# Designing a Small Binder Against a YtkA-like Domain, Edit by Edit

The target is a YtkA-like domain-containing protein from Paenibacillus ginsengarvi.

Target sequence: MYAVSIESPEQIKIKEVFSMTATLLNSSSNRVAIRHASKLFKFIIKDSKGKRVNVIAMADVGKVGPFGTNETLTEQYEYKLESPGQYEVSAIAVFQIGDGEHQENYELETNKLVIEVMR

Starting binder, a 68-residue minibinder: QGSFDLGNYRVSYTPVRIKDDSGEVLYEYKFVARQKEDPGIRLYAEIFAKEEQLDEAIEAVKKEFLAL

A model of the two together, with the target as the first chain:
């Protein structure tokens, strides 16, 4: 069992750099091998019309490491919004568990949060 | 779909048509850049844009790839 969550400020000012933090938890009873690209999370920012406003970019360099029971993996993402209004944020963890012929692919989306961007 | 060169990479992209919450047509463009000398070295990017904004989307992706 793997769980994901995201944290962000509730209110920020226009043109203010802010950061979001996404976390992946191994809730299983097993220590496993985890694989992912240069980033574990794709951070998604949508404007009030549902349009994704950020570019998601990463390198496909396989990172492999252990992932123990109750261990967390955390990533931060910094951004700056140029227009006021409400934005919806979330993140998707993209990773594989296991090794060899028994790899399982995971794509888990976090909760969604709203950021109010003030003048 | 399309492709272009970016320095030592050949970049290809594939559109997927979607609609936003207002019902306007929007595309998710998925970009894969493969290094010409070692194609196992790859970069990925995703951006959402209207079809008429494709050139702007490509320039934004180029900027992000160069920053990696």
């Amino acid at each position: 069992m793997y769980a994901v969550s995201i944290e962000s400020p509730e209110q920020i000012k226009i043109k203010e750099v802010f950061s979001m933090t996404a976390t992946l938890l191994n809730s299983s009873s097993n220590r496993v091998a985890i694989r992912h690209a240069s980033k574990l999370f794709k951070f998604i920012i949508k404007d009030s019309k549902g349009k994704r406003v950020n570019v998601i970019a990463m390198a496909d360099v396989g990172k492999v490491g252990p992932f123990g029971t109750n261990e967390t993996l955390t990533e931060q993402y910094e951004y700056k919004l140029e227009s006021p209004g409400q934005y919806e944020v979330s993140a998707i963890a993209v990773f594989q568990i296991g090794d060899g012929e028994h790899q399982e692919n995971y794509e888990l989306e976090t909760n969604k949060l709203v950021i109010e961007v003030m003048r | 779909q399309g492709s272009f060169d970016l320095g030592n990479y050949r970049v290809s992209y594939t559109p997927v048509r979607i609609k936003d919450d207002s019902g306007e047509v929007l595309y998710e463009y998925k970009f894969v850049a493969r290094q010409k000398e070692d194609p196992g070295i790859r970069l990925y990017a995703e951006i959402f844009a209207k079809e008429e904004q494709l050139d702007e989307a490509i320039e934004a992706v180029k900027k992000e790839f160069l920053a990696l």

Every structure and every outcome described here is computed; nothing has been measured in an assay.

## 1. Phe48His with Glu64Ala

If Phe48His and Glu64Ala were made together in the starting design, would binding to the target suffer?

Prediction: No, binding would actually improve, and by a large margin.

The starting design has no clear predicted placement on the target, so there are no reliable old contacts to compare. In the mutant, His48, on the binder's strand 4, rests against the target's Arg52. Ala64, on helix 1, lightly meets the target's Val55 and Ala57. A plausible reason is that a small, uncharged alanine suits those nonpolar neighbors better than a charged glutamate, but the two edits came together and neither can take the credit alone. Both are carried forward, and this mutant becomes the reference, meaning the best design so far.

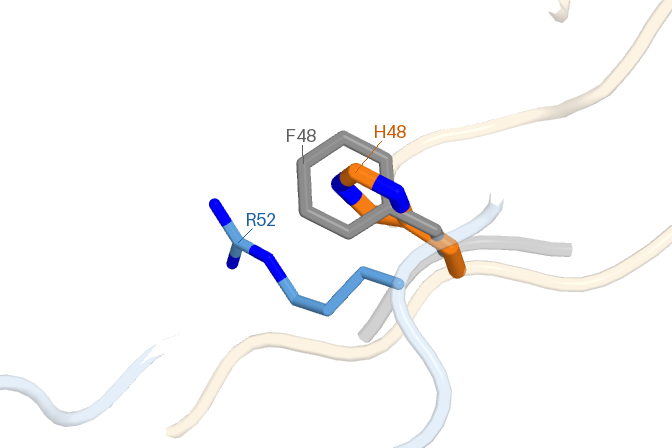
Close-up of Phe48His, with the old side chain in gray, the new one in orange and the target's Arg52 in blue. Each close-up shows one of several predicted models, with close polar atoms joined by dashes; only those that persist from model to model count as bonds in the text.

## 2. Tyr44Phe with Val61Met

What do Tyr44Phe and Val61Met do to the strength of the complex?

Prediction: Together they weaken it, by a large margin.

Tyr44 sits on the binder's strand 4, where its backbone hydrogen-bonds with the backbone of the target's Met58. Phe44 keeps that bond. On helix 1, Val61 has a slight contact with the target's Val55, and Met61 has no steady contact at all. The binder's predicted placement also shifts. Losing one slight contact hardly accounts for so large a drop, and the listed contacts don't explain the rest. The reference stays as it was.

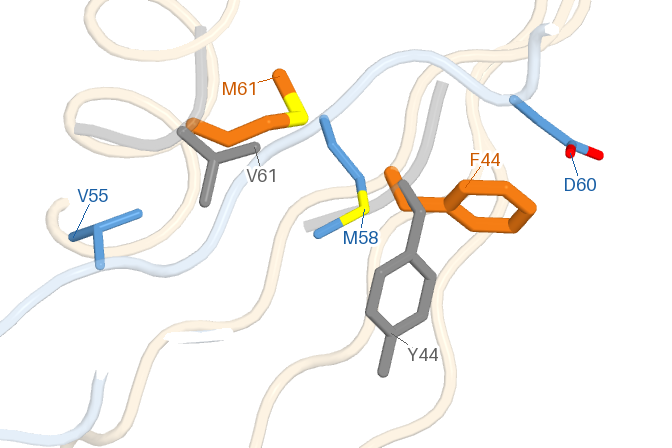
Close-up of Tyr44Phe and Val61Met, with the target's Val55, Met58 and Asp60.

## 3. Tyr44Leu with Glu46Phe

What is the net effect on binding when the reference is altered to give the Tyr44Leu, Glu46Phe variant?

Prediction: A net loss in binding, and a large one.

Both positions are on strand 4. In the reference, Tyr44 pairs backbone to backbone with the target's Met58. Glu46 does more: its side chain forms salt bridges with the target's Lys42 and Arg52, and its backbone bonds with that of Ile56. The mutant has no placement clear enough to read. Phenylalanine has no charge to offer Lys42 and Arg52, which probably hurts, though the pair doesn't show how much each edit contributes. Neither is kept.

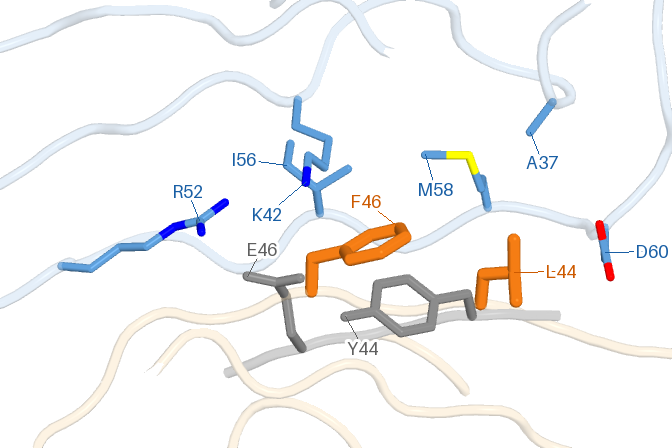
Close-up of Tyr44Leu and Glu46Phe, with the target's Ala37, Lys42, Arg52, Ile56, Met58 and Asp60.

## 4. Asp21Ile

Can I order Asp21Ile without worrying about losing binding?

Prediction: Yes, binding should hold steady.

Asp21 lies in a binder loop beside the target's Lys49, touching it and sharing a backbone-to-backbone hydrogen bond. Ile21 still rests against Lys49 but no longer makes that bond. The retained contact may be enough to offset the loss. It also seems that a negative charge at this position isn't essential, even next to a lysine. With no gain predicted, the reference keeps Asp21.

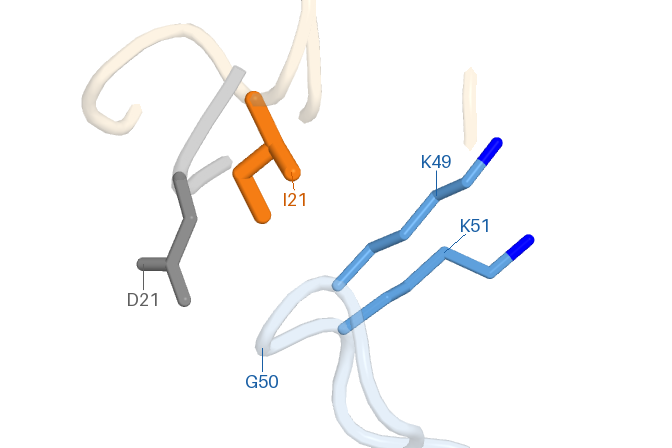
Close-up of Asp21Ile, with the target's Lys49, Gly50 and Lys51.

## 5. Asp20Asn with His48Ser

Do Asp20Asn and His48Ser, made together, leave the binder binding the target better or worse than the reference?

Prediction: Worse, by a large margin.

Asp20, on strand 2, lightly touches the target's Lys49 and Lys51. His48, on strand 4, lies against Arg52. Once both are changed, no dependable placement is predicted, so the new contacts can't be read. Asparagine gives up a negative charge near two lysines, and serine is much smaller than histidine. Either change could plausibly hurt, but this mutant can't separate them. The reference is unchanged.

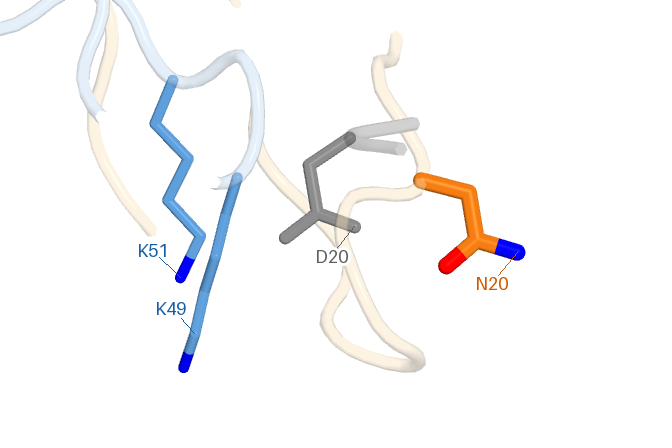
Close-up of Asp20Asn, with the variant laid onto the earlier design's pose and the target's Lys49 and Lys51 shown.

## 6. Glu46His

If Glu46His were made, would binding to the target suffer?

Prediction: Yes, binding would suffer badly.

This is a single edit, so the result belongs to position 46 alone. Glu46 bridges the target's Lys42 and Arg52, bonds backbone to backbone with Ile56 and rests against it. With His46, the predicted placement is lost. The likely reason is charge: histidine can't supply the negative charge that answers a lysine and an arginine. Glu46 stays in the reference.

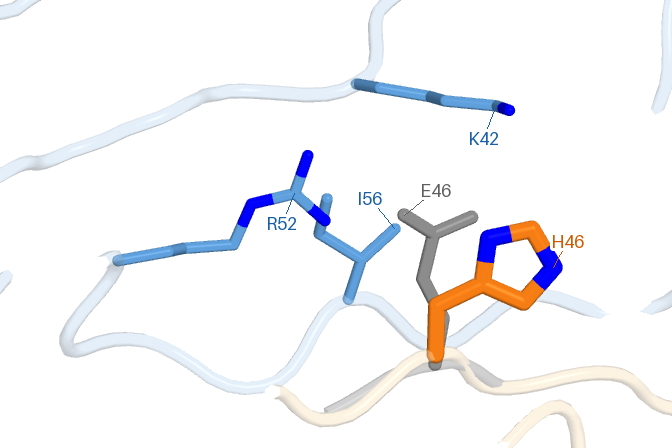
Close-up of Glu46His, with the variant laid onto the earlier design's pose and the target's Lys42, Arg52 and Ile56 shown.

## 7. Leu68Trp

What does Leu68Trp do to the strength of the complex?

Prediction: It weakens it, by a large margin.

Leu68 is the binder's last residue, in a loop, and its side chain sits against the target's Met58. That is a contact between two greasy side chains. Tryptophan is also largely nonpolar, yet the mutant has no clear placement. Its much greater bulk may be the problem, though with no readable contacts that remains a guess. The reference keeps Leu68.

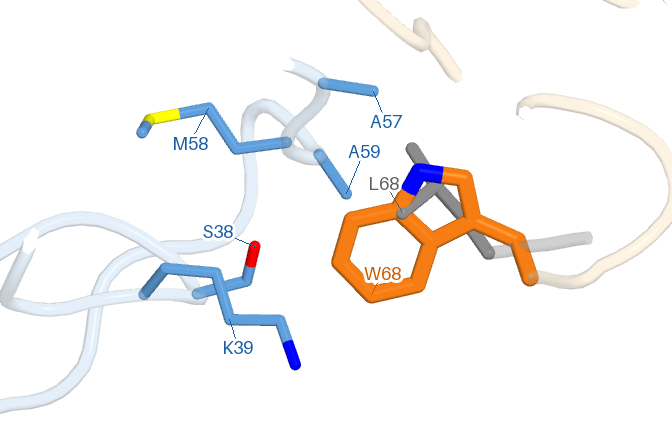
Close-up of Leu68Trp, with the target's Ser38, Lys39, Ala57, Met58 and Ala59.

## 8. Asp21Asn

What is the net effect on binding when the reference is altered to give the Asp21Asn variant?

Prediction: A net gain in binding.

Asn21 keeps what Asp21 had in this loop: the backbone-to-backbone hydrogen bond with the target's Lys49 and the contact against it. It then adds a hydrogen bond from its side chain to Lys49's backbone. That extra bond is the likeliest source of the gain, since swapping a charged side chain for a neutral amide changes little in size. Elsewhere, Glu46 now also rests against Arg52. Asp21Asn is carried forward, and this mutant is the new reference.

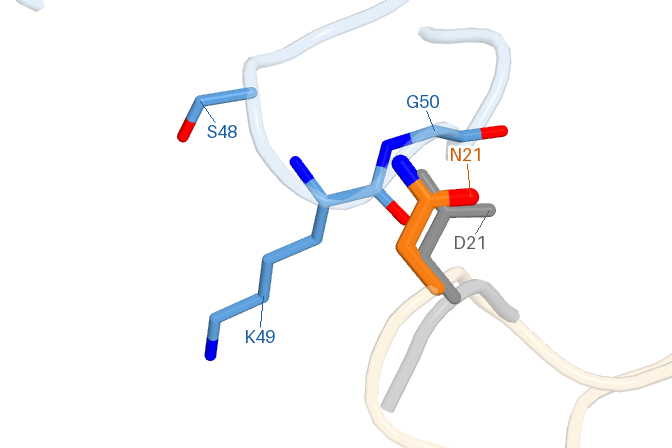
Close-up of Asp21Asn, with the target's Ser48, Lys49 and Gly50.

## 9. Asn21Gln with Ile47Gln

Can I order Asn21Gln and Ile47Gln together without worrying about losing binding?

Prediction: No, binding likely drops, and by a lot.

Gln21 loses both hydrogen bonds to the target's Lys49 and only grazes Lys49 and Gly50. On strand 4, Ile47 had been set against the target's Val55; Gln47 makes only faint contacts with Arg52, Asn54 and Val55. Other contacts go too, including Leu26 against Lys51 and the salt bridge between Glu28 and Arg52. Ala64 and Phe65 pick up contacts with Val55 and Ala57, evidently not enough to compensate. A polar glutamine is probably a poor partner for Val55, but the two edits' shares can't be separated. The reference stands.

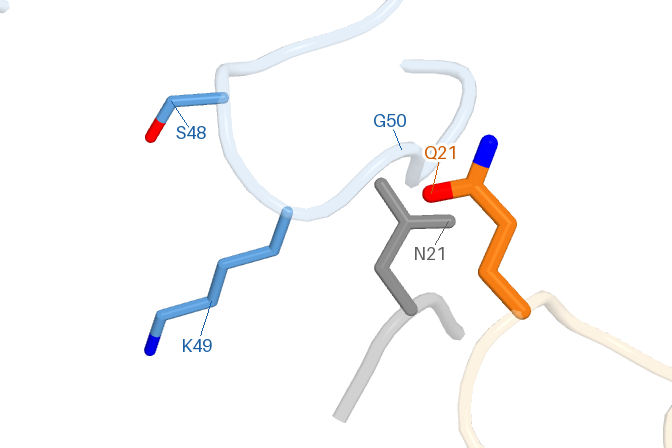
Close-up of Asn21Gln, with the target's Ser48, Lys49 and Gly50.

## 10. Gln53Leu with Leu68Ala

Do Gln53Leu and Leu68Ala leave the binder binding the target better or worse than the reference?

Prediction: Worse, by a large margin.

Gln53, in a loop, has only a slight contact with the target's Lys51. Leu68 has the more substantial one, against Met58. The mutant's placement is too uncertain to read. Alanine keeps the nonpolar character at position 68 but is much smaller, so it probably fills less of the space beside Met58. Even so, the pair doesn't show which edit does the damage. Neither is adopted.

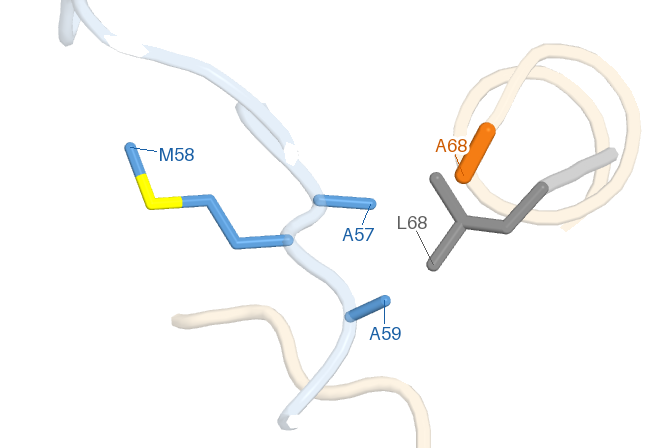
Close-up of Leu68Ala, with the target's Ala57, Met58 and Ala59.

## 11. Asp20Lys with Asn21Gln

If Asp20Lys and Asn21Gln were made together, would binding to the target suffer?

Prediction: Yes, binding would suffer badly.

In the current reference, Asp20 lies against the target's Lys49. Lys20 instead makes a side-chain hydrogen bond to the backbone of Gly50. Next door, Gln21 loses everything Asn21 had with Lys49, and Leu26 loses its contact with Lys51. Ala64 and Phe65 again gain contacts with Val55 and Ala57. Putting a positive charge close to the target's lysines is likely unfavorable, but Gln21 changes at the same time, so the blame is shared. The reference is unchanged.

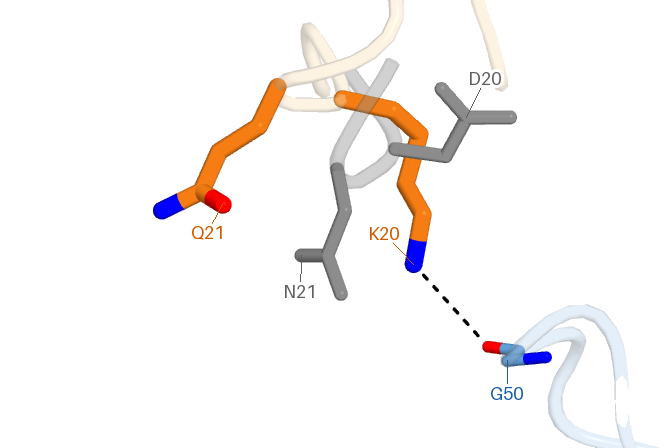
Close-up of Asn21Gln and Asp20Lys, with the old binder laid onto the new pose and the target's Gly50 shown.

## 12. Glu28Lys with His48Ile

What do Glu28Lys and His48Ile do to the strength of the complex?

Prediction: Together they weaken it, by a large margin.

Both residues meet the target's Arg52: Glu28, on strand 3, through a salt bridge, and His48, on strand 4, by resting against it. With both replaced, no trustworthy placement emerges. Lysine turns an attraction to Arg52 into a likely repulsion, which is a reasonable explanation, but the isoleucine could matter as well. The reference keeps Glu28 and His48.

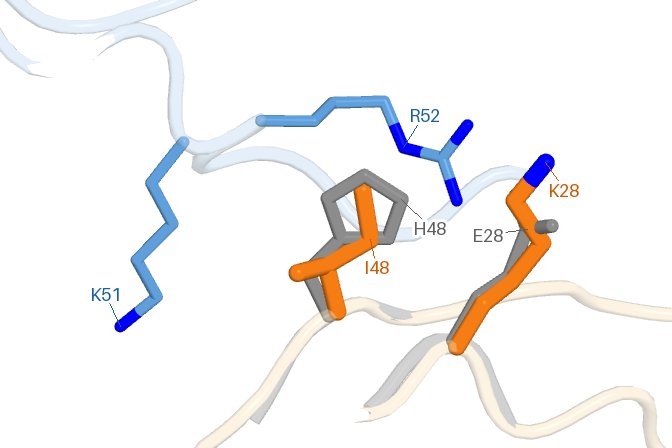
Close-up of His48Ile and Glu28Lys, with the variant laid onto the earlier design's pose and the target's Lys51 and Arg52 shown.

## 13. Glu28Asp with His48Trp

What is the net effect on binding when the reference is altered to give the Glu28Asp, His48Trp variant?

Prediction: A net loss in binding, and a large one.

Trp48 actually reaches more of the target than His48 did, lying against both Lys51 and Arg52. Asp28, however, has no steady contact, so the salt bridge to Arg52 is gone. Aspartate carries the same charge as glutamate on a shorter side chain, which may be too short to make the bridge here. How much of the loss comes from Trp48 is unknown. Neither edit is kept.

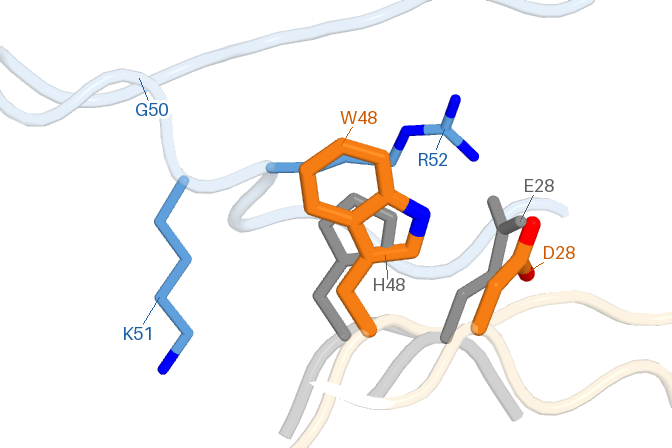
Close-up of His48Trp and Glu28Asp, with the target's Gly50, Lys51 and Arg52.

## 14. Gly40Glu

Can I order Gly40Glu without worrying about losing binding?

Prediction: Yes, binding should hold steady.

Position 40 is in a binder loop that has no steady contact with the target, before or after the edit. Adding a charged side chain therefore neither makes nor breaks a listed contact, which fits the flat result. With no improvement predicted, the reference keeps Gly40.

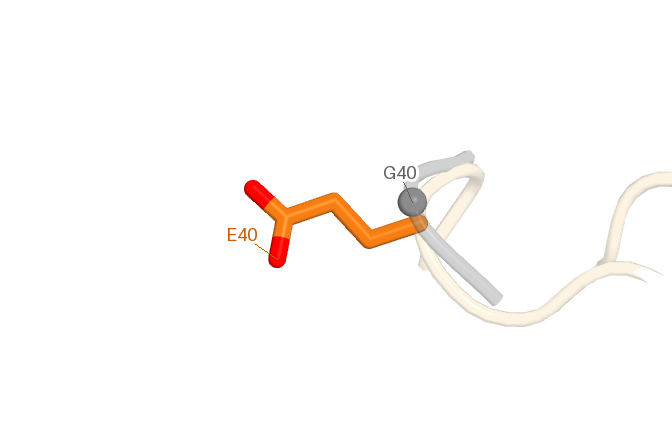
Close-up of Gly40Glu, with no target residue close enough to be drawn.

## 15. Phe65Leu

Does Phe65Leu leave the binder binding the target better or worse than the reference?

Prediction: Neither; binding looks about equal.

Phe65 is on helix 1 and has no steady contact with the target in the reference. Leu65 has none either. Both side chains are nonpolar, so this is a mild exchange, and the contacts give no reason to expect a change. The edit isn't carried forward from this trial.

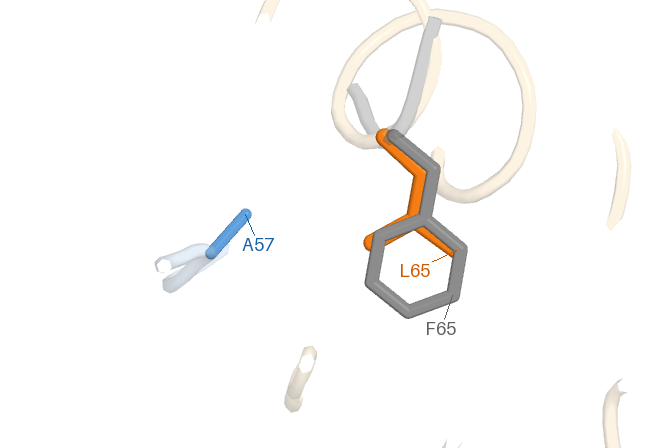
Close-up of Phe65Leu, with the target's Ala57.

## 16. Ser22Asp with Phe65Leu

If Ser22Asp and Phe65Leu were made together, would binding to the target suffer?

Prediction: No, binding would actually improve.

Ser22, in the same loop as Asn21, has no steady target contact; Asp22 lightly touches the target's Lys49. Leu65 gains a slight contact with Ala57. Nearby, Asn21 adds a side-chain hydrogen bond to the backbone of Ser48, and Ala64 settles against Val55. Phe65Leu alone was predicted to be neutral, which points toward Ser22Asp, and a negative charge near a lysine is a sensible reason. Still, Ser22Asp was never tried alone, so the gain may depend on the pair. Both edits are carried forward into a new reference.

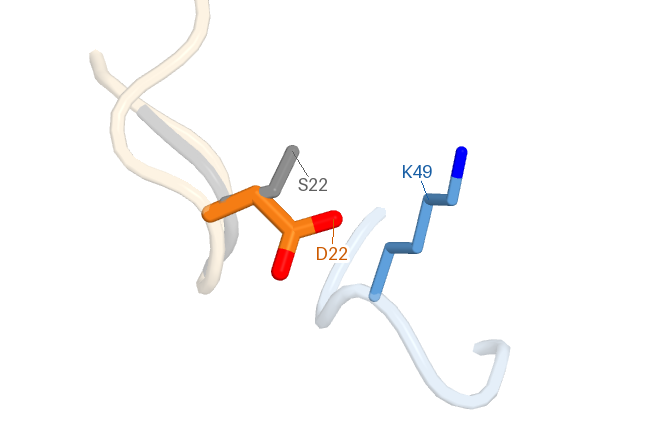
Close-up of Ser22Asp, with the target's Lys49.

## 17. Ile18Leu with Gln53Glu

What do Ile18Leu and Gln53Glu do to the strength of the complex?

Prediction: Together they weaken it.

Glu53 turns a slight contact with the target's Lys51 into a salt bridge, which looks helpful by itself. Position 18, on strand 2, has no steady target contact with either side chain. Yet Asn21 loses its hydrogen bonds to Ser48 and to Lys49's backbone, along with its contact against Lys49. Those losses probably outweigh the new bridge, though the contacts don't show which edit causes them. The reference remains in place.

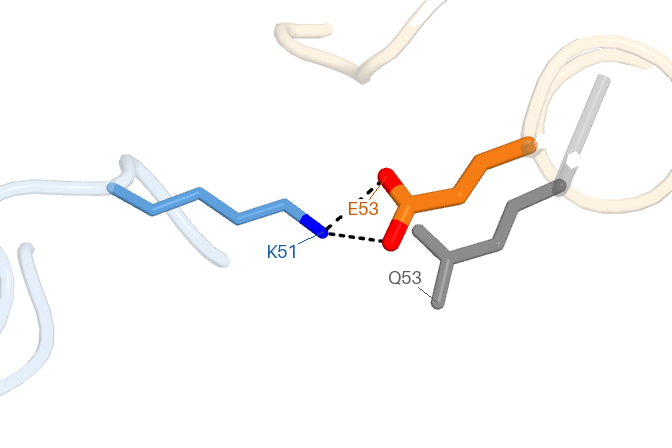
Close-up of Gln53Glu, made alongside Ile18Leu, with the target's Lys51.

## 18. Leu6Phe with Gln53Glu

What is the net effect on binding when the reference is altered to give the Leu6Phe, Gln53Glu variant?

Prediction: No net effect.

Glu53 again forms a salt bridge with the target's Lys51, where Gln53 had only a slight contact. Leu6, on strand 1, has no steady target contact, and neither does Phe6. This time no loss is listed around Asn21, yet the added bridge still brings no predicted gain. It may simply be worth little here, or Leu6Phe may cancel it. The reference keeps Leu6 and Gln53.

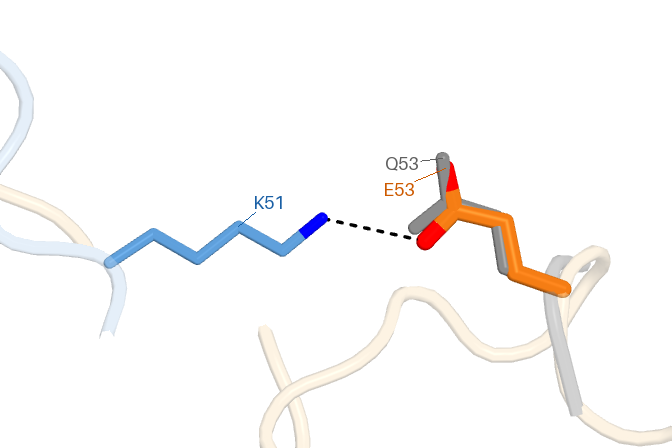
Close-up of Gln53Glu, made alongside Leu6Phe, with the target's Lys51.

## 19. Glu46Tyr with Leu68Phe

Can I order Glu46Tyr and Leu68Phe together without worrying about losing binding?

Prediction: No, binding likely drops, and by a lot.

Glu46 still bridges Lys42 and Arg52 and pairs with Ile56's backbone, while Leu68 now lies against both Ala57 and Met58. Replacing both leaves no clear placement. Tyrosine lacks glutamate's negative charge, a likely weakness beside two positively charged residues. Phenylalanine is bulkier than leucine, but its share of the loss can't be separated. Neither edit is accepted.

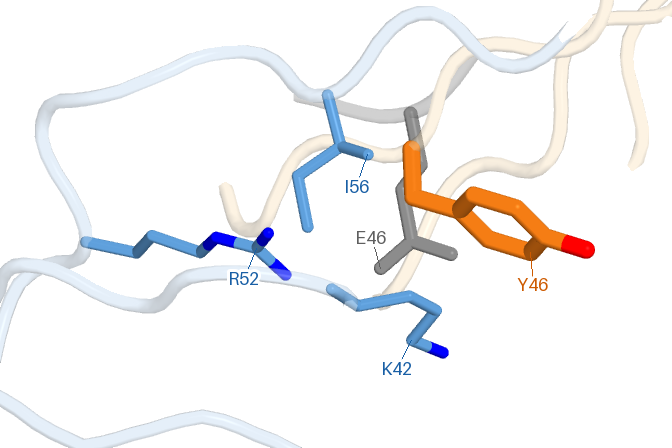
Close-up of Glu46Tyr, with the target's Lys42, Arg52 and Ile56.

## The overall best design

The best design is the mutant from trial 16. It differs from the start by Asp21Asn, Ser22Asp, Phe48His, Glu64Ala and Phe65Leu. Its binding is predicted to be far better than the starting design's, and its computed interface is confident where the start had no clear placement.

Final binder sequence: QGSFDLGNYRVSYTPVRIKDNDGEVLYEYKFVARQKEDPGIRLYAEIHAKEEQLDEAIEAVKKALLAL

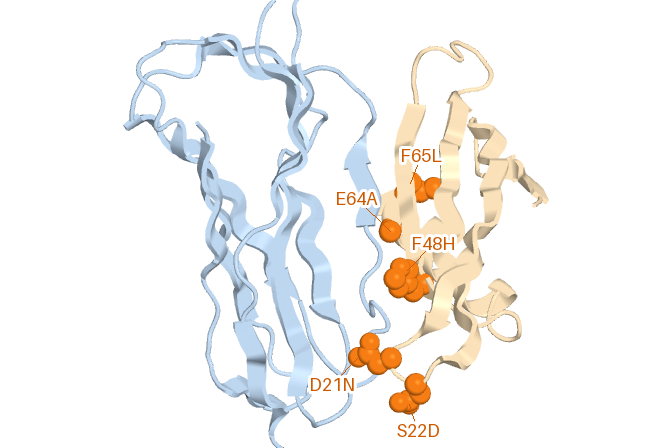
The whole final complex, with the target in pale blue, the binder in pale orange and the side chains that differ from the start as orange spheres.

## What this target wants from a binder

The predicted interface centers on the binder's strand 4, residues 42 to 48. Glu46 is its clearest requirement. Histidine fails there on its own, and phenylalanine and tyrosine fail in pairs, so the predictions favor a negative charge facing the target's Lys42 and Arg52. Glu28 adds a second salt bridge to Arg52. Both lysine and the shorter aspartate come with large predicted losses there, though always beside a change at His48.

Position 48 favors histidine among the side chains tried. Serine, isoleucine and tryptophan all appear in much weaker mutants, but never alone, so that preference is provisional. At the other end of the strand, Arg42 forms a salt bridge with the target's Asp60. It was never edited, and its value is inferred from contacts only.

The loop at 20 to 22 works against the target's Ser48 and Lys49. Asparagine is the best choice tried at 21, where its side chain can hydrogen-bond to the target's backbone. Isoleucine merely matches the original aspartate, and the longer glutamine appears only in mutants that lose heavily. Aspartate looks sensible at 20 and 22, near lysines, although neither position was tested in isolation.

Nonpolar target residues want nonpolar partners of the right size. Ile47 and Ala64 meet Val55, Leu43 meets Ala59, and Leu68 meets Ala57 and Met58. Leucine is the safest choice at 68: tryptophan fails there alone, while alanine and phenylalanine fail in pairs.

The predictions favor avoiding three things: positive or neutral side chains in place of Glu46, changes to the length or charge of Glu28, and resizing Leu68. They also advise against counting contacts alone. Glu53 gains a salt bridge with Lys51 in two mutants, and neither is predicted to bind better.